Biochemist: Which surface does this minibinder cover on its target, a cupin domain protein from Rhodobacterales?

Target: MPYPDFITAFPSIDVPFPDDVVQTAVVKSEHGLVAFFTFPKDMELPTHAHGAQWGTVVEGEIELTIGGETKIYKAGDSYSIPAGVEHGALIKAGTRVIDAFEEADRYALKG

Starting binder: NRPSVPEAELERYGRLFDRKMAEGRKAEAIFYQIVDEIVRKHPEIEEEDIEEAVVKEFSKRFGSG

Structure prediction before any mutation:
């Protein structure tokens, strides 16, 4: 089930690929950024690190490796990634997540 | 056995992407520009495979801050 229209009306991230790879909707404050992501296709996010992140799987499945430990997260599961901890993900097609980032300027937004 | 974009070429386009981002260009526009260039240079490679390869190369820029 997709996010409701008032959520998808939030500003989008300027992502380096077409919207059939990832669809984005973002709310920002001075304290951080909350992103609503939809992944229509399988996607791999290579290992990376940044400020703290929390997230939850709304629908679908993510194989998430945090600090070298790999777990599978499904709808209703949540994950907390401390600042500076390396992580990467394998995301199944049809997955929707909500991620919160302590870095308010983590992503550039479209126009 | 399908032809594919050479890894060294993809890495070079990744660096070009970074340069164009530093110049203030929009990320999605750079993506299409680079795919179009590779399509023209490699008529032997299916465009879908080119797009997939470029998406994979650029995915670290979405995951990283």
């Amino acid at each position: 089930m997709p996010y409701p229209d008032f959520i998808t009306a939030f500003p989008s991230i300027d992502v380096p690929f077409p919207d059939d790879v990832v669809q984005t909707a973002v709310v920002k404050s001075e304290h951080g950024l909350v992103a609503f992501f939809t992944f229509p296709k399988d996607m791999e996010l290579p290992t990376h690190a940044h400020g703290a992140q929390w997230g939850t799987v709304v629908e679908g499945e993510i194989e998430l490796t945090i600090g070298g430990e790999t777990k599978i997260y499904k709808a209703g599961d949540s994950y907390s990634i401390p600042a500076g901890v390396e992580h990467g993900a394998l995301i199944k097609a049809g997955t929707r997540v909500i991620d919160a980032f302590e870095e308010a300027d983590r992503y550039a937004l479209k126009g | 056995n399908r032809p594919s974009v050479p890894e060294a070429e993809l890495e070079r386009y990744g660096r070009l992407f970074d340069r164009k981002m530093a110049e203030g260009r929009k990320a999605e526009a750079i993506f299409y520009q680079i795919v179009d260039e590779i399509v023209r240079k490699h008529p032997e490679i299916e465009e879908e495979d080119i797009e997939e390869a470029v998406v994979k190369e650029f995915s670290k820029r979405f995951g990283s801050g």

Structural biologist: It covers the target loop from D14 to P18 and a neighbouring hydrophobic patch that includes V22, F37, F39, L45 and Y107. The binder's second helix lies against the loop, and the tail after its third helix reaches the patch. Every structure and outcome here is predicted; nothing comes from measurement.

Biochemist: Does Y32F make the binder less effective?

Structural biologist: Yes, far less effective, by prediction. Y32, on helix 2, rests against target P18, and with phenylalanine the binder cannot be placed with confidence. Only a hydroxyl is removed, and the contacts don't explain so large an effect.

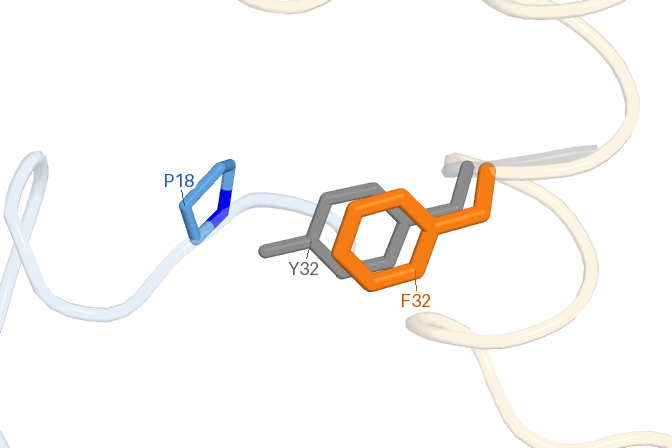
Y32F laid onto the earlier pose, with the old side chain gray, the new one orange and target P18 blue. Dashes in these pictures mark polar contacts in a single prediction; the text counts only contacts that most of the models share.

Biochemist: Does G63D make it a better binder?

Structural biologist: No, it is predicted to be far worse. The backbone of G63, in the tail, hydrogen-bonds to target H48 and R106, whereas the variant has no reliable binding arrangement. The tail may need glycine's flexibility or small size to come that close.

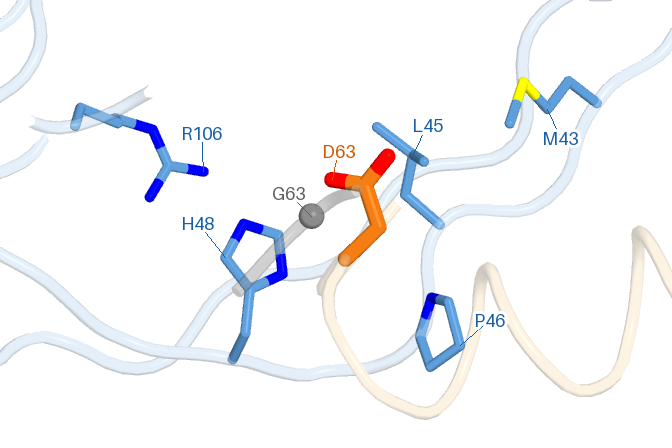
G63D laid onto the earlier pose, with target P46, H48 and R106.

Biochemist: What does E28P do to binding?

Structural biologist: It greatly weakens predicted binding. E28, on helix 2, makes backbone hydrogen bonds to target D14 and V15 and a salt bridge to target K110. No convincing complex emerges with proline, which lacks both the charge and the backbone NH that this pairing probably uses.

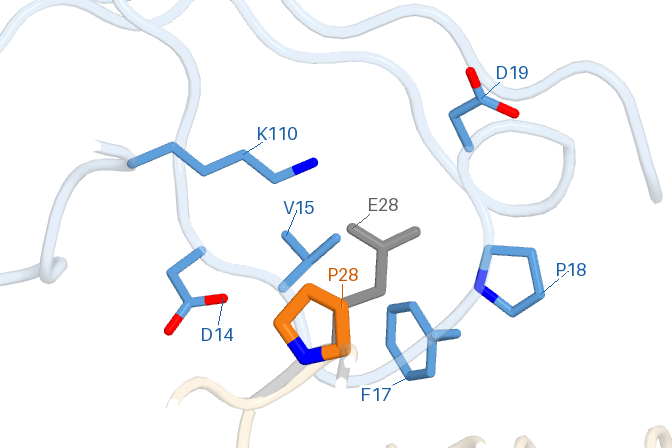
E28P laid onto the earlier pose, with target D14, V15 and K110.

Biochemist: Would switching to F31Q/F62P improve our hit?

Structural biologist: No, a large setback is expected. F31, on helix 2, covers target P16, F17 and P18, while F62, in the tail, lies in the hydrophobic patch. Without these rings the binder's position is uncertain. Lost hydrophobic contact is a plausible cause, but neither change can be singled out.

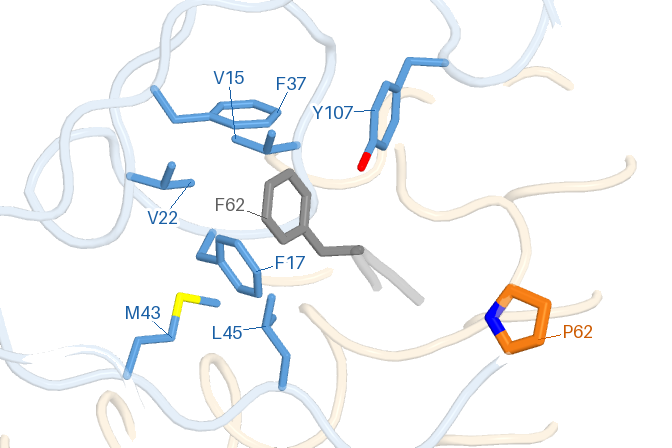
F62P laid onto the earlier pose, with target V15, F17, V22, F37, L45 and Y107.

Biochemist: Does Y32T leave the binder less effective?

Structural biologist: No, it is modelled as about equally effective. Threonine gives up steady contact with target P18, and binder F62 loses target V22. The ring at 32 therefore seems dispensable. Since phenylalanine fares so poorly, some polarity may matter here. The start remains the best design so far.

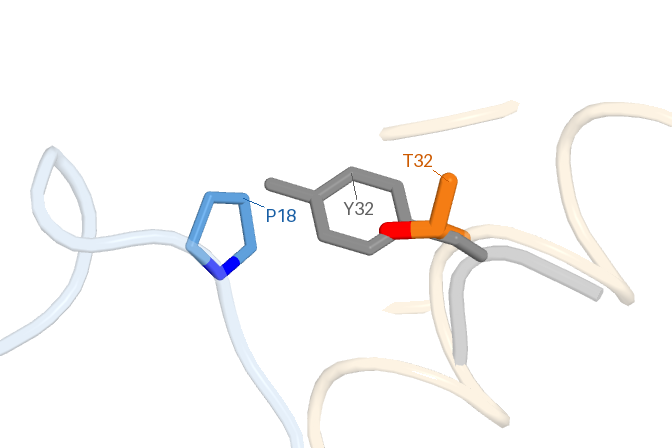
Y32T beside target P18.

Biochemist: Does F31D give us a better binder?

Structural biologist: No, a far worse one in the predictions. The ring that lies across target P16, F17 and P18 is gone, and no trustworthy placement remains. A short, charged side chain is probably a poor partner for that nonpolar stretch.

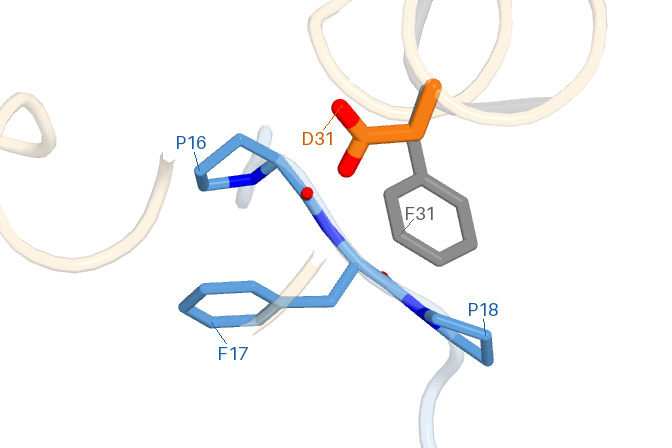
F31D laid onto the earlier pose, with target P16, F17 and P18.

Biochemist: How does V55L affect binding?

Structural biologist: It weakens computed binding. V55, on helix 3, sits against target F17 and V21, and with leucine the docking becomes uncertain. Both side chains are hydrophobic, so leucine's extra length or different branching may be the trouble.

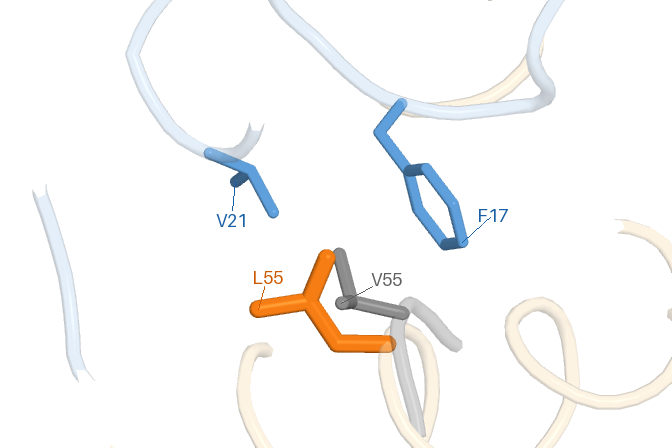
V55L with target F17 and V21.

Biochemist: Would K60G improve on the best design so far?

Structural biologist: No, it is a large predicted setback. K60, near the end of helix 3, only grazes target P46, yet the variant has no dependable position on the target. So faint a contact doesn't explain it; glycine might loosen the helix leading into the tail.

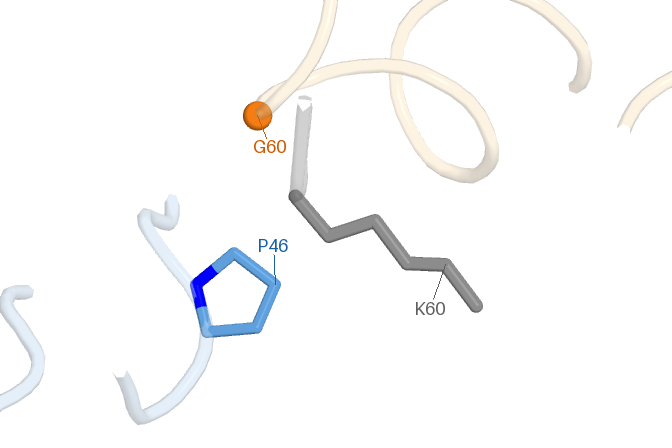
K60G laid onto the earlier pose, with target P46.

Biochemist: Does F31Y render the binder less effective?

Structural biologist: No, it is predicted to be more effective, and becomes the best design so far. Tyrosine covers target P16, F17 and P18 as phenylalanine does, though binder F62 loses target V22. Aromatic rings generally stack well against prolines, but the contacts don't show why the hydroxyl helps.

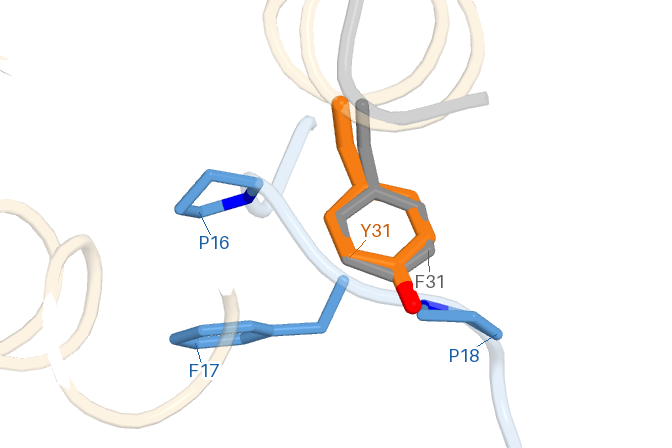
F31Y with target P16, F17 and P18.

Biochemist: With Y31 in place, does S64L make a better binder?

Structural biologist: Yes, a far better one by prediction, so it is carried forward. Serine, in the tail, merely brushes target H48 and R106, whereas leucine nestles among target V22, F37, F39, L45 and Y107. Burying it in that patch probably drives the gain. Other contacts shift too: binder A27 gains target V15 and binder S59 gains target F17 and P46, while binder Y31 and F58 lose target F17, and binder Y32 loses target P18.

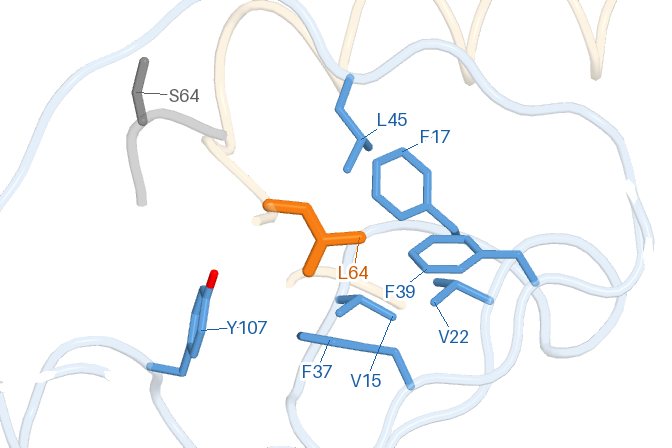
S64L, with the old binder laid onto the new pose, among target V22, F37, F39, L45 and Y107.

Biochemist: What does S59A do to binding?

Structural biologist: Nothing notable; predicted binding holds steady. At this helix 3 position, alanine touches target F17 and P46 just as serine does, suggesting the hydroxyl adds little. The best design so far keeps S59.

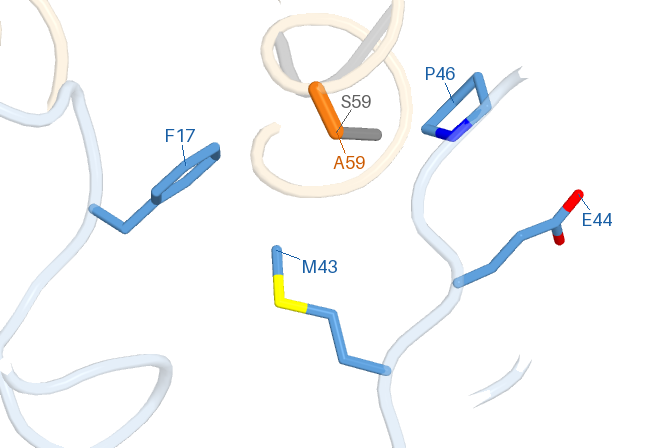
S59A with target F17, M43, E44 and P46.

Biochemist: Would swapping in S59W/K60R improve our hit?

Structural biologist: No, it is a computed setback. Tryptophan keeps target F17 and P46 and adds V21, V22, F39, M43 and L45, while arginine leans more firmly on target P46. The binder's tail gains some contacts, but its L64 loses target F39 and L45, and its G63 loses a hydrogen bond to target H48. Tryptophan may compete with the leucine for the patch, though arginine's part can't be separated.

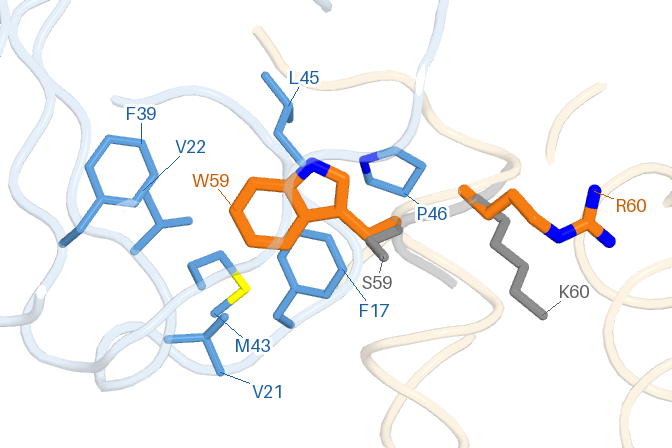
S59W/K60R with target F17, V21, V22, F39, M43, L45 and P46.

Biochemist: Does A27G/S59A make the binder less effective?

Structural biologist: Yes, less effective, as modelled. At the start of helix 2, glycine keeps the backbone hydrogen bond to target D14 but loses alanine's snug fit against target D14, V15 and P16. Binder A59 lets go of target P46, and binder L64 of target F39 and Y107, although binder K56 gains a salt bridge to target E44. Because S59A alone makes little difference, A27G is the likelier cause.

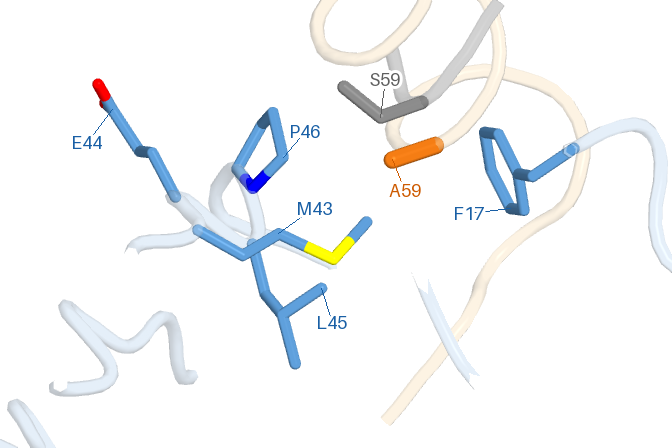
The S59A change of A27G/S59A, with target F17, E44 and P46.

Biochemist: Does K26G/E28N make this a better binder?

Structural biologist: Yes, it is predicted to, and both changes are carried forward. Glycine, in the loop before helix 2, gives up most of lysine's contact with target D14. Asparagine keeps the backbone bonds to target D14 and V15, adds hydrogen bonds to the backbone of target V15 and F17, and trades the salt bridge with target K110 for a hydrogen bond. It also removes a negative charge near target D19, and binder Y31 and Y32 regain target F17 and P18, respectively. A neutral amide plausibly suits this loop, but the credit belongs to the pair.

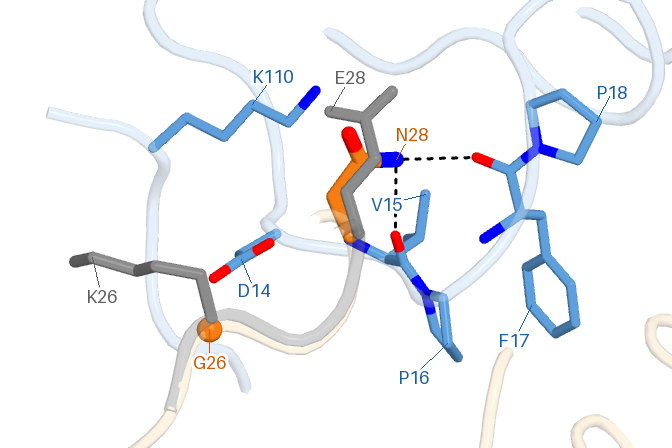
K26G/E28N with target D14, V15, F17 and K110.

Biochemist: What happens to binding with L64F?

Structural biologist: It is expected to weaken, so L64 stays. Phenylalanine keeps leucine's partners in the patch and also reaches target V15 and F17, but binder G63 loses its backbone hydrogen bond to target Y107. The larger ring may nudge the tail out of place, touching more while fitting less well.

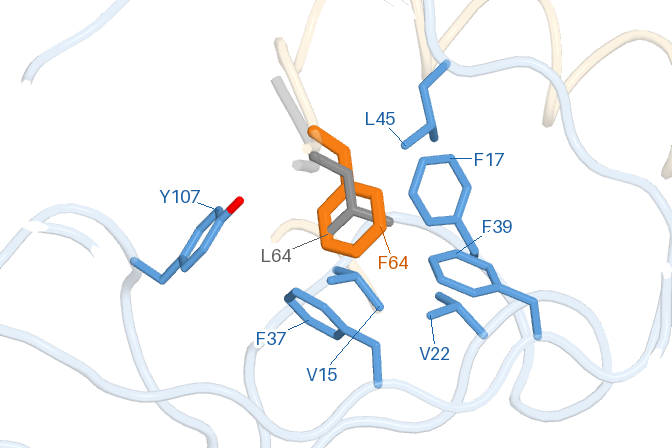
L64F among target V15, F17, V22, F37, F39, L45 and Y107.

Biochemist: Would A27Y be an improvement on the best design so far?

Structural biologist: No, the prediction is a large setback. Tyrosine keeps the backbone bond to target D14 and still touches target D14 and P16, but loses target V15. Binder G26 gains a backbone bond to target D14. The ring is probably too bulky for so close an approach to the loop.

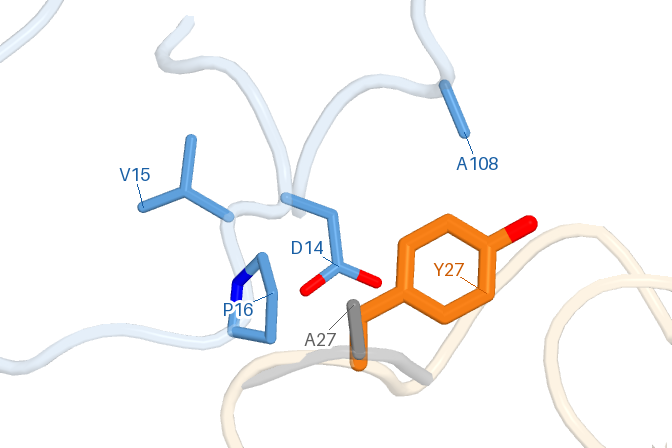
A27Y with target D14, V15, P16 and A108.

Biochemist: Which design ranks highest overall?

Structural biologist: K26G/E28N/F31Y/S64L, which is predicted to bind far better than the start and has a confidently modelled interface.

Its sequence: NRPSVPEAELERYGRLFDRKMAEGRGANAIYYQIVDEIVRKHPEIEEEDIEEAVVKEFSKRFGLG

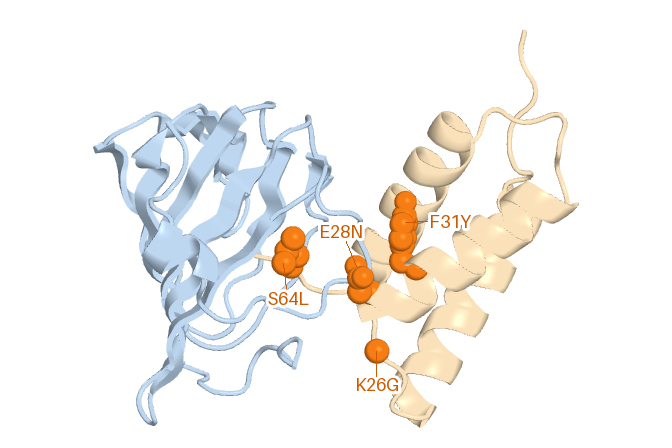
The whole final complex, with the target pale blue, the binder pale orange and the side chains that differ from the start as orange spheres.

Biochemist: So what does this target want from a binder?

Structural biologist: Along the target's D14 to P18 loop, the predictions favor alanine at binder position 27, an exposed backbone and a neutral amide at 28 (seen together with glycine at 26), and an aromatic ring at 31, preferably tyrosine. In the hydrophobic patch they favor leucine at binder position 64 over serine or phenylalanine. Beside it, binder F62 now lies against target V15, P16 and Y107, and the backbones of binder G63 and G65 hydrogen-bond to the target. On helix 3 they favor valine at 55 and a small residue at 59.

They disfavor proline at binder position 28, aspartate at 31 or 63, phenylalanine at 32, glycine at 60, and tyrosine or probably glycine at 27, as well as losing the rings at 31 and 62 together. Overall, they favor side chains sized to their site that leave the backbone hydrogen bonds intact.